Side-chain changes in a nanobody modelled against a DksA C4-type domain

The surface covered by this nanobody is largely helical, with hydrophobic side chains bordered by charged ones. It belongs to a DksA C4-type domain-containing protein from a Patescibacteria bacterium. All structures and binding outcomes here are computational estimates, and none has been measured.

Target sequence: MPEIIVDLPPSFKAPEVDAVLDKIFGRSRTKSIKDATCIKCEDTDLSFKDELSVIEYSISGLCQTCQDDLFGDE

Starting nanobody sequence: QVQLVESGGGLVQAGGSLRLSCTASGRTSGIYIMAWFRQAPGKEREFLATVVPKGGSTYYMDSVKGRFTISRDKGKNTVYLQMDSLKPEDTAVYYCTAIELRPGGNDYWGQGTQVTVSS

Folding the sequences together gives this model.
């Protein structure tokens, strides 16, 4: 607690970047963000530890748990 | 700022092998998805392979799966592309990229290294 609710549109990325992410996760980054879902695990109950993690979601489409799993330090 | 430098390109005969390297310098403490692309003359840039930063999982496009291998040097800022069973259609400029998915982050591209496969 408290949970920070996502209300940001998808950040702009070059099509080449989206192709890489689509290959890694099998889903569209921009669609996942617009649908408020996680690009990796498809979780719809999104909550984030801080503002930077919300902004990171608008860039990557990853929920808090998946951000930590893929990019987090120990 | 990150600078990426590709190396290892050159002229090779069909059926041969090359190993490309991509070395990062500058602000290397960032967490990056690393990927290889190529662009042949008159064609669009083609995504080939990628490696994620944590866990090191790799992903390949069908055009190169089984022939190309992406890897990362442990403890160094270097990513490799091992290219085996090369064909003339693999002739292109090969680019390394580093994708930063953090606020204020950028996507970085190298200058490219030429690979020419002769028949």
């Amino acid at each position: 607690m408290p949970e920070i609710i996502v209300d940001l549109p998808p950040s702009f990325k070059a099509p080449e970047v989206d192709a890489v992410l689509d290959k890694i996760f099998g889903r569209s980054r921009t669609k996942s963000i617009k649908d408020a879902t996680c690009i990796k695990c498809e979780d719809t109950d999104l909550s984030f530890k801080d503002e930077l993690s919300v902004i990171e979601y608008s860039i990557s489409g990853l929920c808090q748990t998946c951000q930590d799993d893929l990019f987090g330090d120990e | 700022q990150v600078q990426l430098v590709e190396s290892g390109g050159g002229l090779v005969q069909a059926g041969g092998s090359l190993r490309l390297s991509c070395t990062a310098s500058g602000r290397t403490s960032g967490i990056y998805i690393m990927a290889w692309f190529r662009q042949a003359p008159g064609k669009e840039r083609e995504f080939l392979a990628t490696v994620v930063p944590k866990g090191g999982s790799t992903y390949y496009m069908d055009s190169v799966k089984g022939r190309f291998t992406i890897s990362r040097d442990k403890g160094k800022n270097t990513v490799y592309l091992q290219m085996d069973s090369l064909k003339p259609e693999d002739t292109a400029v090969y680019y390394c990229t580093a994708i930063e998915l953090r606020p204020g982050g950028n996507d970085y591209w190298g200058q490219g290294t030429q690979v020419t496969v002769s028949s």

Residues are numbered sequentially along each chain, not by an antibody scheme. Every change is in the binder, and each round is compared with the template, the best design up to that point.

For round 1, consider Pro53→Asp + Asp107→Asn. Predicted affinity is sharply lowered. In the template, Pro53 in CDR2 rests against target Phe71, and Asp107 in CDR3 forms a salt bridge with target Lys13. The variant cannot be placed reliably, so any explanation is tentative, but a carboxylate may be unwelcome beside the aromatic ring.

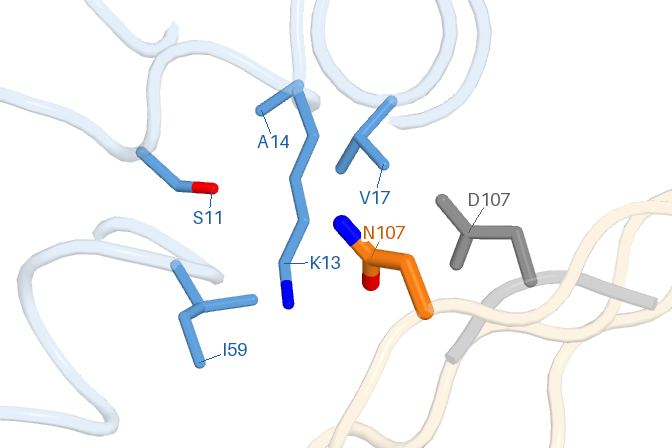
Asp107→Asn near target Lys13, Ala14 and Val17, with the old side chain gray, the new one orange and target residues blue. These views use one predicted model apiece and draw its polar contacts as dashes; some don't hold up in repeat predictions, and the text doesn't count them.

In round 2, the predicted affinity of the Lys54→Arg variant is seemingly about the same as the template's. This CDR2 residue still lies against target Asp69 and Leu70, while its hydrogen bonding moves from the backbone of target Gly72 to that of Asp68 and Asp69. Either long, basic side chain appears to serve, and the template stands.

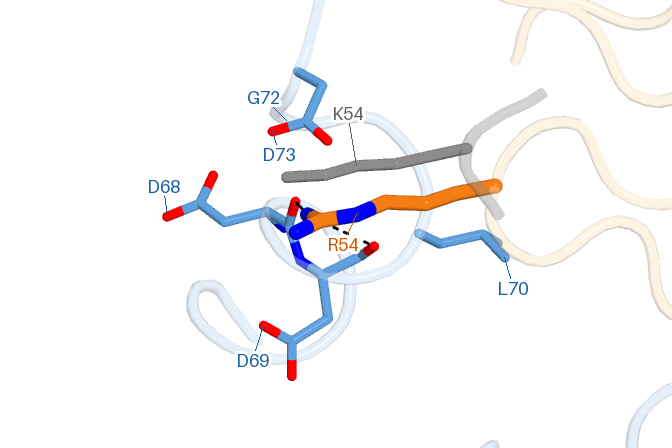
Lys54→Arg beside target Asp68, Asp69, Leu70 and Gly72.

The computed affinity conferred by Leu101→Tyr + Asp107→Glu in round 3 trails that of the template. Leu101 in CDR3 normally nestles among target Leu21, Ile59, Ser60 and Phe71. A larger, hydroxyl-bearing ring may fit poorly there, or glutamate may be too long at 107, but no dependable model of the complex emerges to decide.

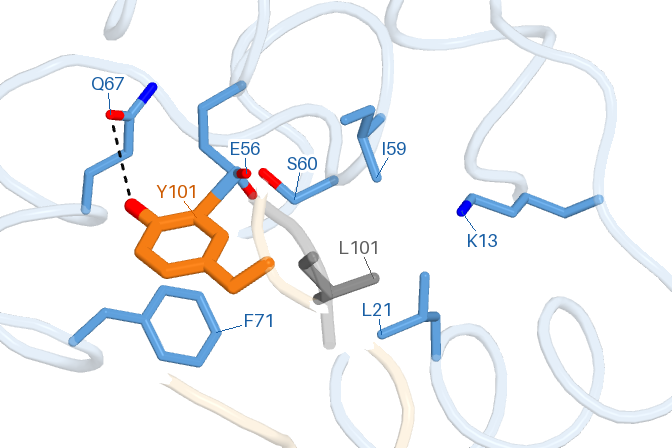
Leu101→Tyr among target Leu21, Ile59, Ser60 and Phe71.

Round 4 brings Lys54→Arg + Tyr59→Ala, and predicted affinity is essentially neither raised nor lowered. Arg54 touches target Leu70 and Gly72 without the former hydrogen bond. In CDR2, Ala59 keeps the tyrosine's contact with target Ile24 and also meets Lys23, suggesting that the ring is dispensable. Neither change is retained.

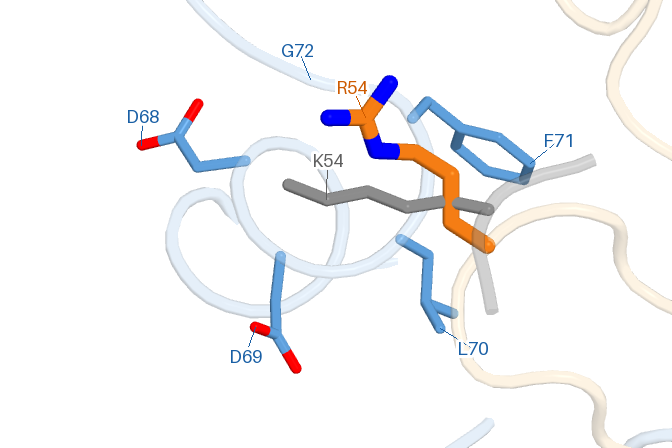
Lys54→Arg beside target Asp69, Leu70 and Gly72.

In round 5, the Pro103→Ile + Asp107→Arg variant is predicted to bind far more weakly, and its position on the target is uncertain. The template's Pro103, in CDR3, touches target Ile55 and Glu56. Isoleucine keeps that position nonpolar, whereas arginine puts a positive charge by target Lys13, making repulsion a plausible cause.

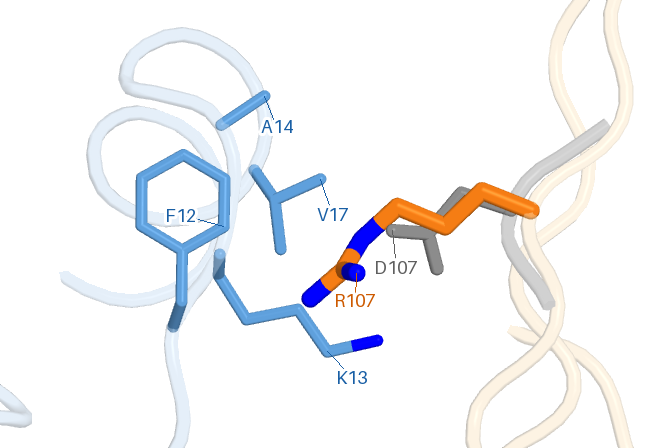
Asp107→Arg near target Lys13 and Val17, with the variant laid onto the earlier design's pose.

The modelled affinity conferred by Ile33→Val in round 6 roughly equals the template's. The shorter CDR1 side chain still reaches target Ile24. Binder Tyr32 gains contact with target Leu21, Phe25 and Leu70, while binder Ile31 and Leu101 lose target Phe71. These shifts may cancel, and the template is unchanged.

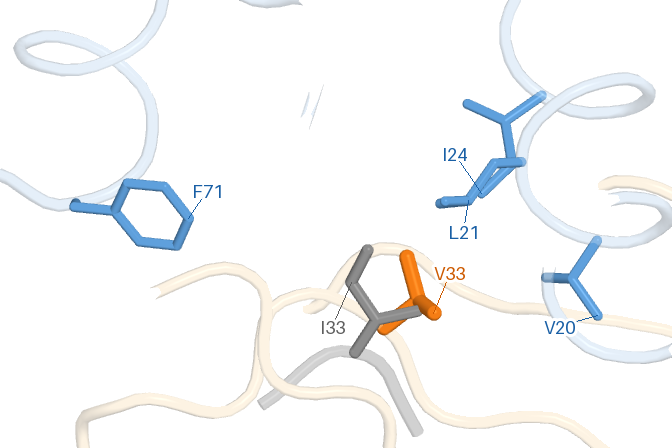
Ile33→Val near target Val20, Leu21 and Ile24.

For round 7, consider Pro103→Val. Predicted affinity is raised, and the variant becomes the template. Valine keeps the contact with target Glu56 and trades Ile55 for Leu52. Elsewhere, binder Ala35 meets target Val20, framework Arg45 pairs with target Glu16, and binder Glu100 gains a backbone hydrogen bond to target Lys13. Removing proline's constraint may let CDR3 settle more favorably.

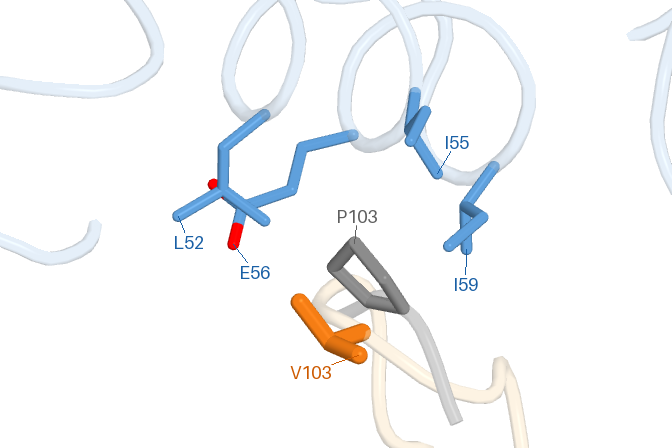
Pro103→Val beside target Leu52, Ile55 and Glu56.

In round 8, the Gly104→Tyr + Asp107→Tyr variant has lower computed affinity. Position 104 in CDR3, previously without a stable contact, gains a backbone hydrogen bond to target Lys13. Tyr107 lies against target Ala14 and Val17 but cannot form the salt bridge, and binder Leu101 loses target Leu21. The added rings apparently fail to repay these losses.

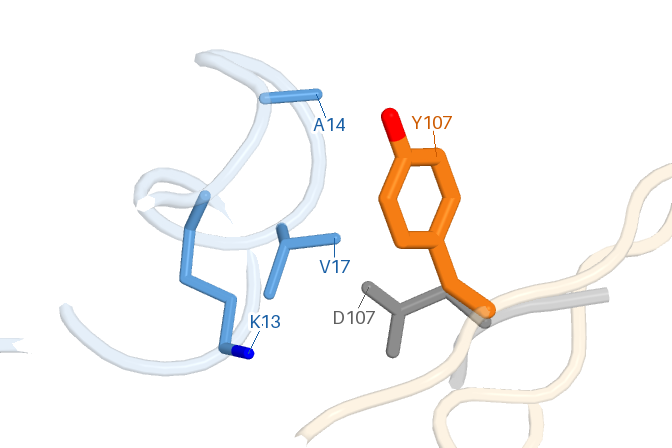
Asp107→Tyr beside target Lys13, Ala14 and Val17.

The predicted affinity conferred by Tyr32→Gln + Glu100→Asn in round 9 far exceeds the template's, and both are carried forward. In CDR1, Gln32 touches target Phe71 in place of binder Ile31, whereas Tyr32 had no persistent partner. In CDR3, Asn100 preserves the backbone hydrogen bond to target Lys13. Shedding a negative charge may suit this acidic target, but the contacts alone neither explain so large a gain nor assign it to one change.

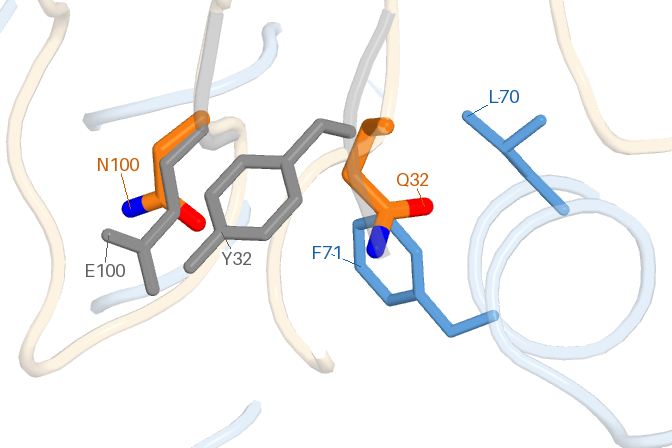
Tyr32→Gln + Glu100→Asn, shown with target Leu70 and Phe71.

Round 10 introduces Ile33→Lys + Leu101→Arg. Predicted affinity is greatly lowered, and no trustworthy binding arrangement is found. The original side chains meet hydrophobic target residues, Ile24 for Ile33 and Leu21 and Phe71 for Leu101. Burying charges against such a surface is probably costly.

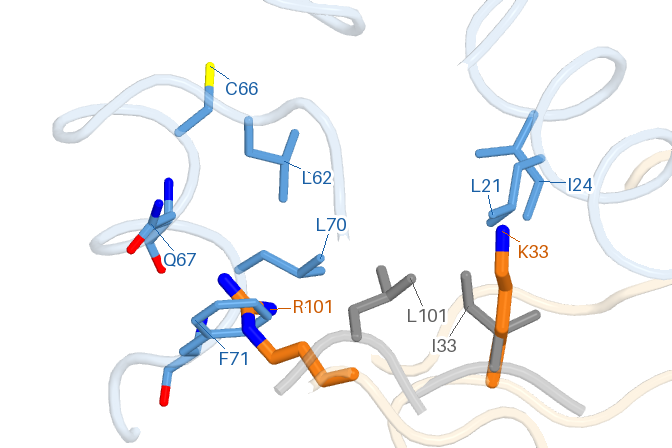
Ile33→Lys + Leu101→Arg near target Leu21, Ile24 and Phe71, with the variant superposed on the earlier design's pose.

In round 11, the expected affinity of the Ile99→Met + Arg102→Val variant, altered twice in CDR3, is much lower. Met99 retains target Val17 and Val20 and adds Glu16. Arg102 had formed a salt bridge with target Glu56 and leaned on Phe71, while valine merely touches Glu56. The missing charge and reach are likely causes, although methionine may contribute.

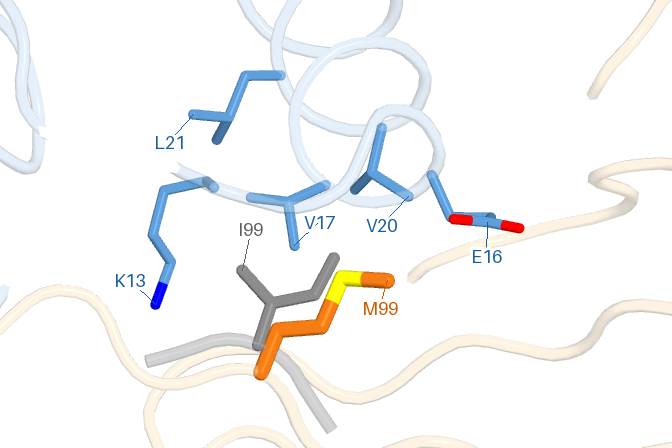
Ile99→Met beside target Glu16, Val17 and Val20.

The modelled affinity conferred by Gly30→Asp + Val52→Ile in round 12 exceeds the template's, so both are adopted. Position 30 in CDR1 makes no lasting target contact before or after, and position 52 in CDR2 stays against target Ile24. Isoleucine may fill that space better, but the unchanged contacts leave the gain unexplained.

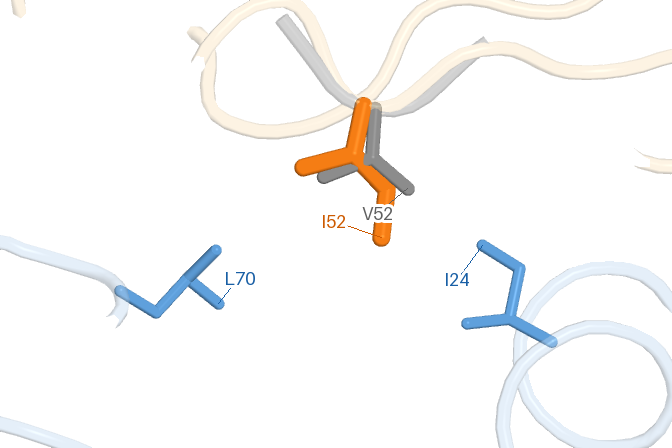
Val52→Ile near target Ile24 and Leu70.

For round 13, consider Val103→Phe. Predicted affinity hardly moves, and valine stays. Both side chains lie against target Leu52, Ile55 and Glu56, with a backbone hydrogen bond to Glu56. The site seems to have room for a ring without rewarding it in this template.

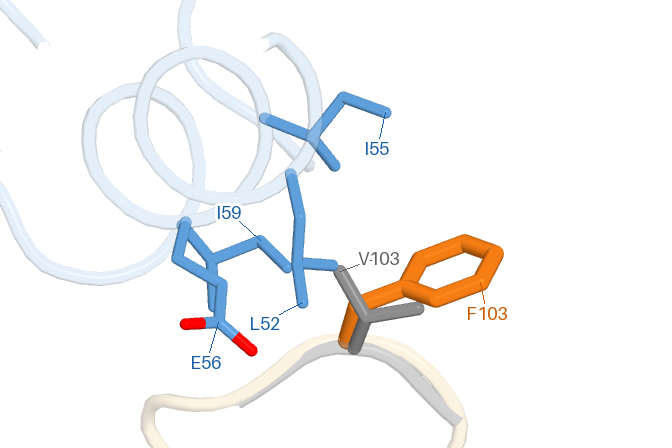
Val103→Phe against target Leu52, Ile55 and Glu56.

In round 14, the Asn100→Tyr + Asp107→Lys variant has far lower predicted affinity. Tyr100 loses the backbone hydrogen bond to target Lys13, and Lys107 abandons Lys13 and Val17 for a salt bridge with target Glu16. Binder Val103 also loses its hydrogen bond to target Glu56. The new ion pair appears a poor exchange for these CDR3 attachments.

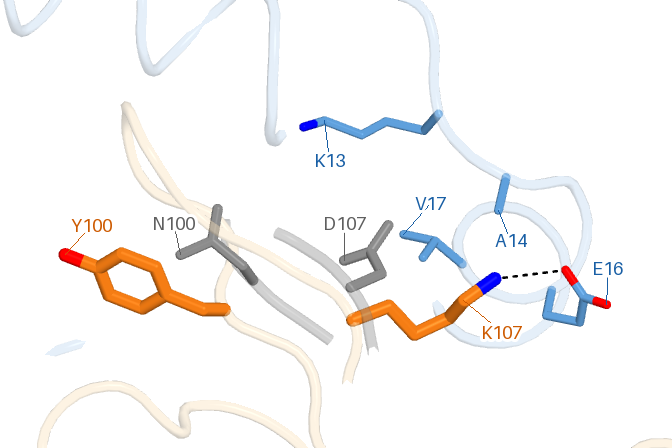
Asn100→Tyr + Asp107→Lys near target Lys13, Glu16 and Val17.

The computed affinity conferred by Ile52→Asp + Asp107→Phe in round 15 falls far behind the template's, and the variant finds no convincing placement. Aspartate would put a charge against hydrophobic target Ile24, while phenylalanine removes the charged partner of target Lys13. Either mismatch could be responsible.

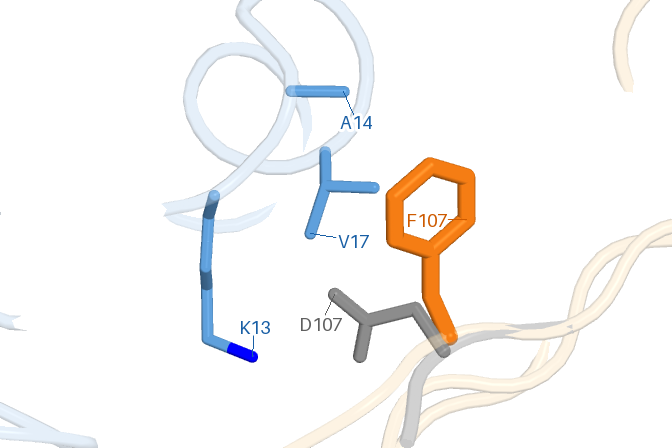
Asp107→Phe near target Lys13, Ala14 and Val17, with the variant overlaid on the earlier design's pose.

Round 16 combines Ile52→Tyr + Arg102→Met, and predicted affinity is steeply lowered. Tyr52 extends from target Ile24 to Phe25 and Leu70, while binder Lys54 exchanges its hydrogen bond to target Gly72 for a salt bridge with Glu74. Met102 keeps target Phe71 but loses Glu56. Together with round 11, this suggests that arginine's salt bridge matters, although neither round isolates it.

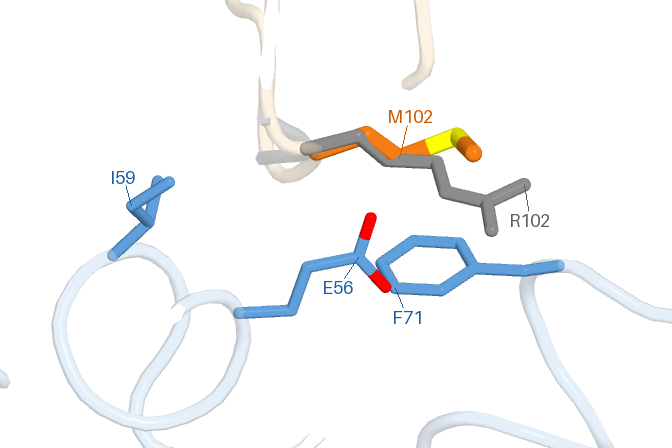
Arg102→Met near target Glu56, Ile59 and Phe71.

In round 17, the modelled affinity of the Pro53→Ile + Asp107→Asn variant is about the same, and the template stands. Pro53 by now only grazes target Glu74, and isoleucine finds no consistent partner. Asn107 keeps target Val17 but gives up the Lys13 salt bridge, which therefore seems dispensable here. This points toward Asp53 as the problem in round 1, though the templates differ.

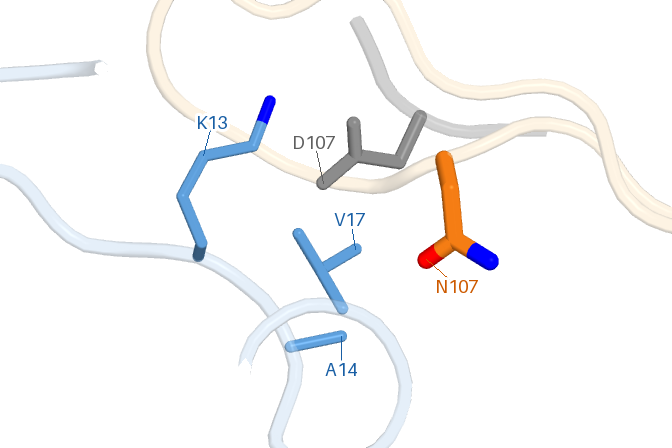
Asp107→Asn beside target Lys13, Ala14 and Val17.

The predicted affinity conferred by Ile33→Val + Val103→Phe in round 18 exceeds the template's, and both are kept. Val33 shifts from target Ile24 to Leu21, while Phe103 preserves valine's contacts. Binder Gln32, Ile52 and Ile99 gain target Leu70, Phe25 and Leu21, respectively, although binder Tyr60 loses a backbone hydrogen bond to target Lys23. Each change was neutral alone, Ile33→Val in an earlier template, so the benefit may come from repacking that depends on context.

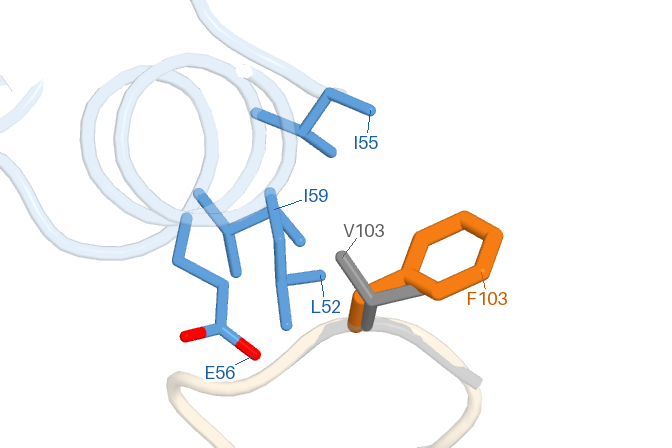
Val103→Phe alongside target Leu52, Ile55, Glu56 and Ile59.

This variant is the best overall, with a confidently modelled interface and predicted affinity far above that of the starting nanobody. It carries Gly30→Asp + Tyr32→Gln + Ile33→Val + Val52→Ile + Glu100→Asn + Pro103→Phe.

Final nanobody sequence: QVQLVESGGGLVQAGGSLRLSCTASGRTSDIQVMAWFRQAPGKEREFLATVIPKGGSTYYMDSVKGRFTISRDKGKNTVYLQMDSLKPEDTAVYYCTAINLRFGGNDYWGQGTQVTVSS

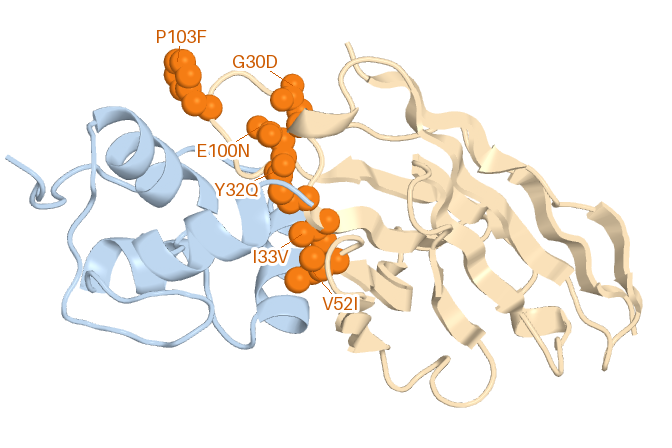
The whole final complex, with the target pale blue, the binder pale orange and side chains that differ from the start as orange spheres.

The predictions favor a binder that covers target Val17, Val20, Leu21, Ile24, Phe25 and Phe71 with moderately sized aliphatic side chains: Val33, Ile52, Ile99 and Leu101, supported by framework Phe37 and Phe47. Binder position 103 does better with valine than proline, and with phenylalanine once Val33 is present. The neutral amides Gln32 and Asn100 are favored as a pair. Among the binder's polar contacts, the models favor Arg102 opposite target Glu56, lysine or arginine at 54, and aspartate, or possibly asparagine, at 107 near target Lys13. They argue against charges at binder positions 33, 52 and 101, tyrosine at 52, 100 or 101, nonpolar replacements for Arg102, and basic or aromatic residues at 107, with the caution that each of these was tried only alongside another change.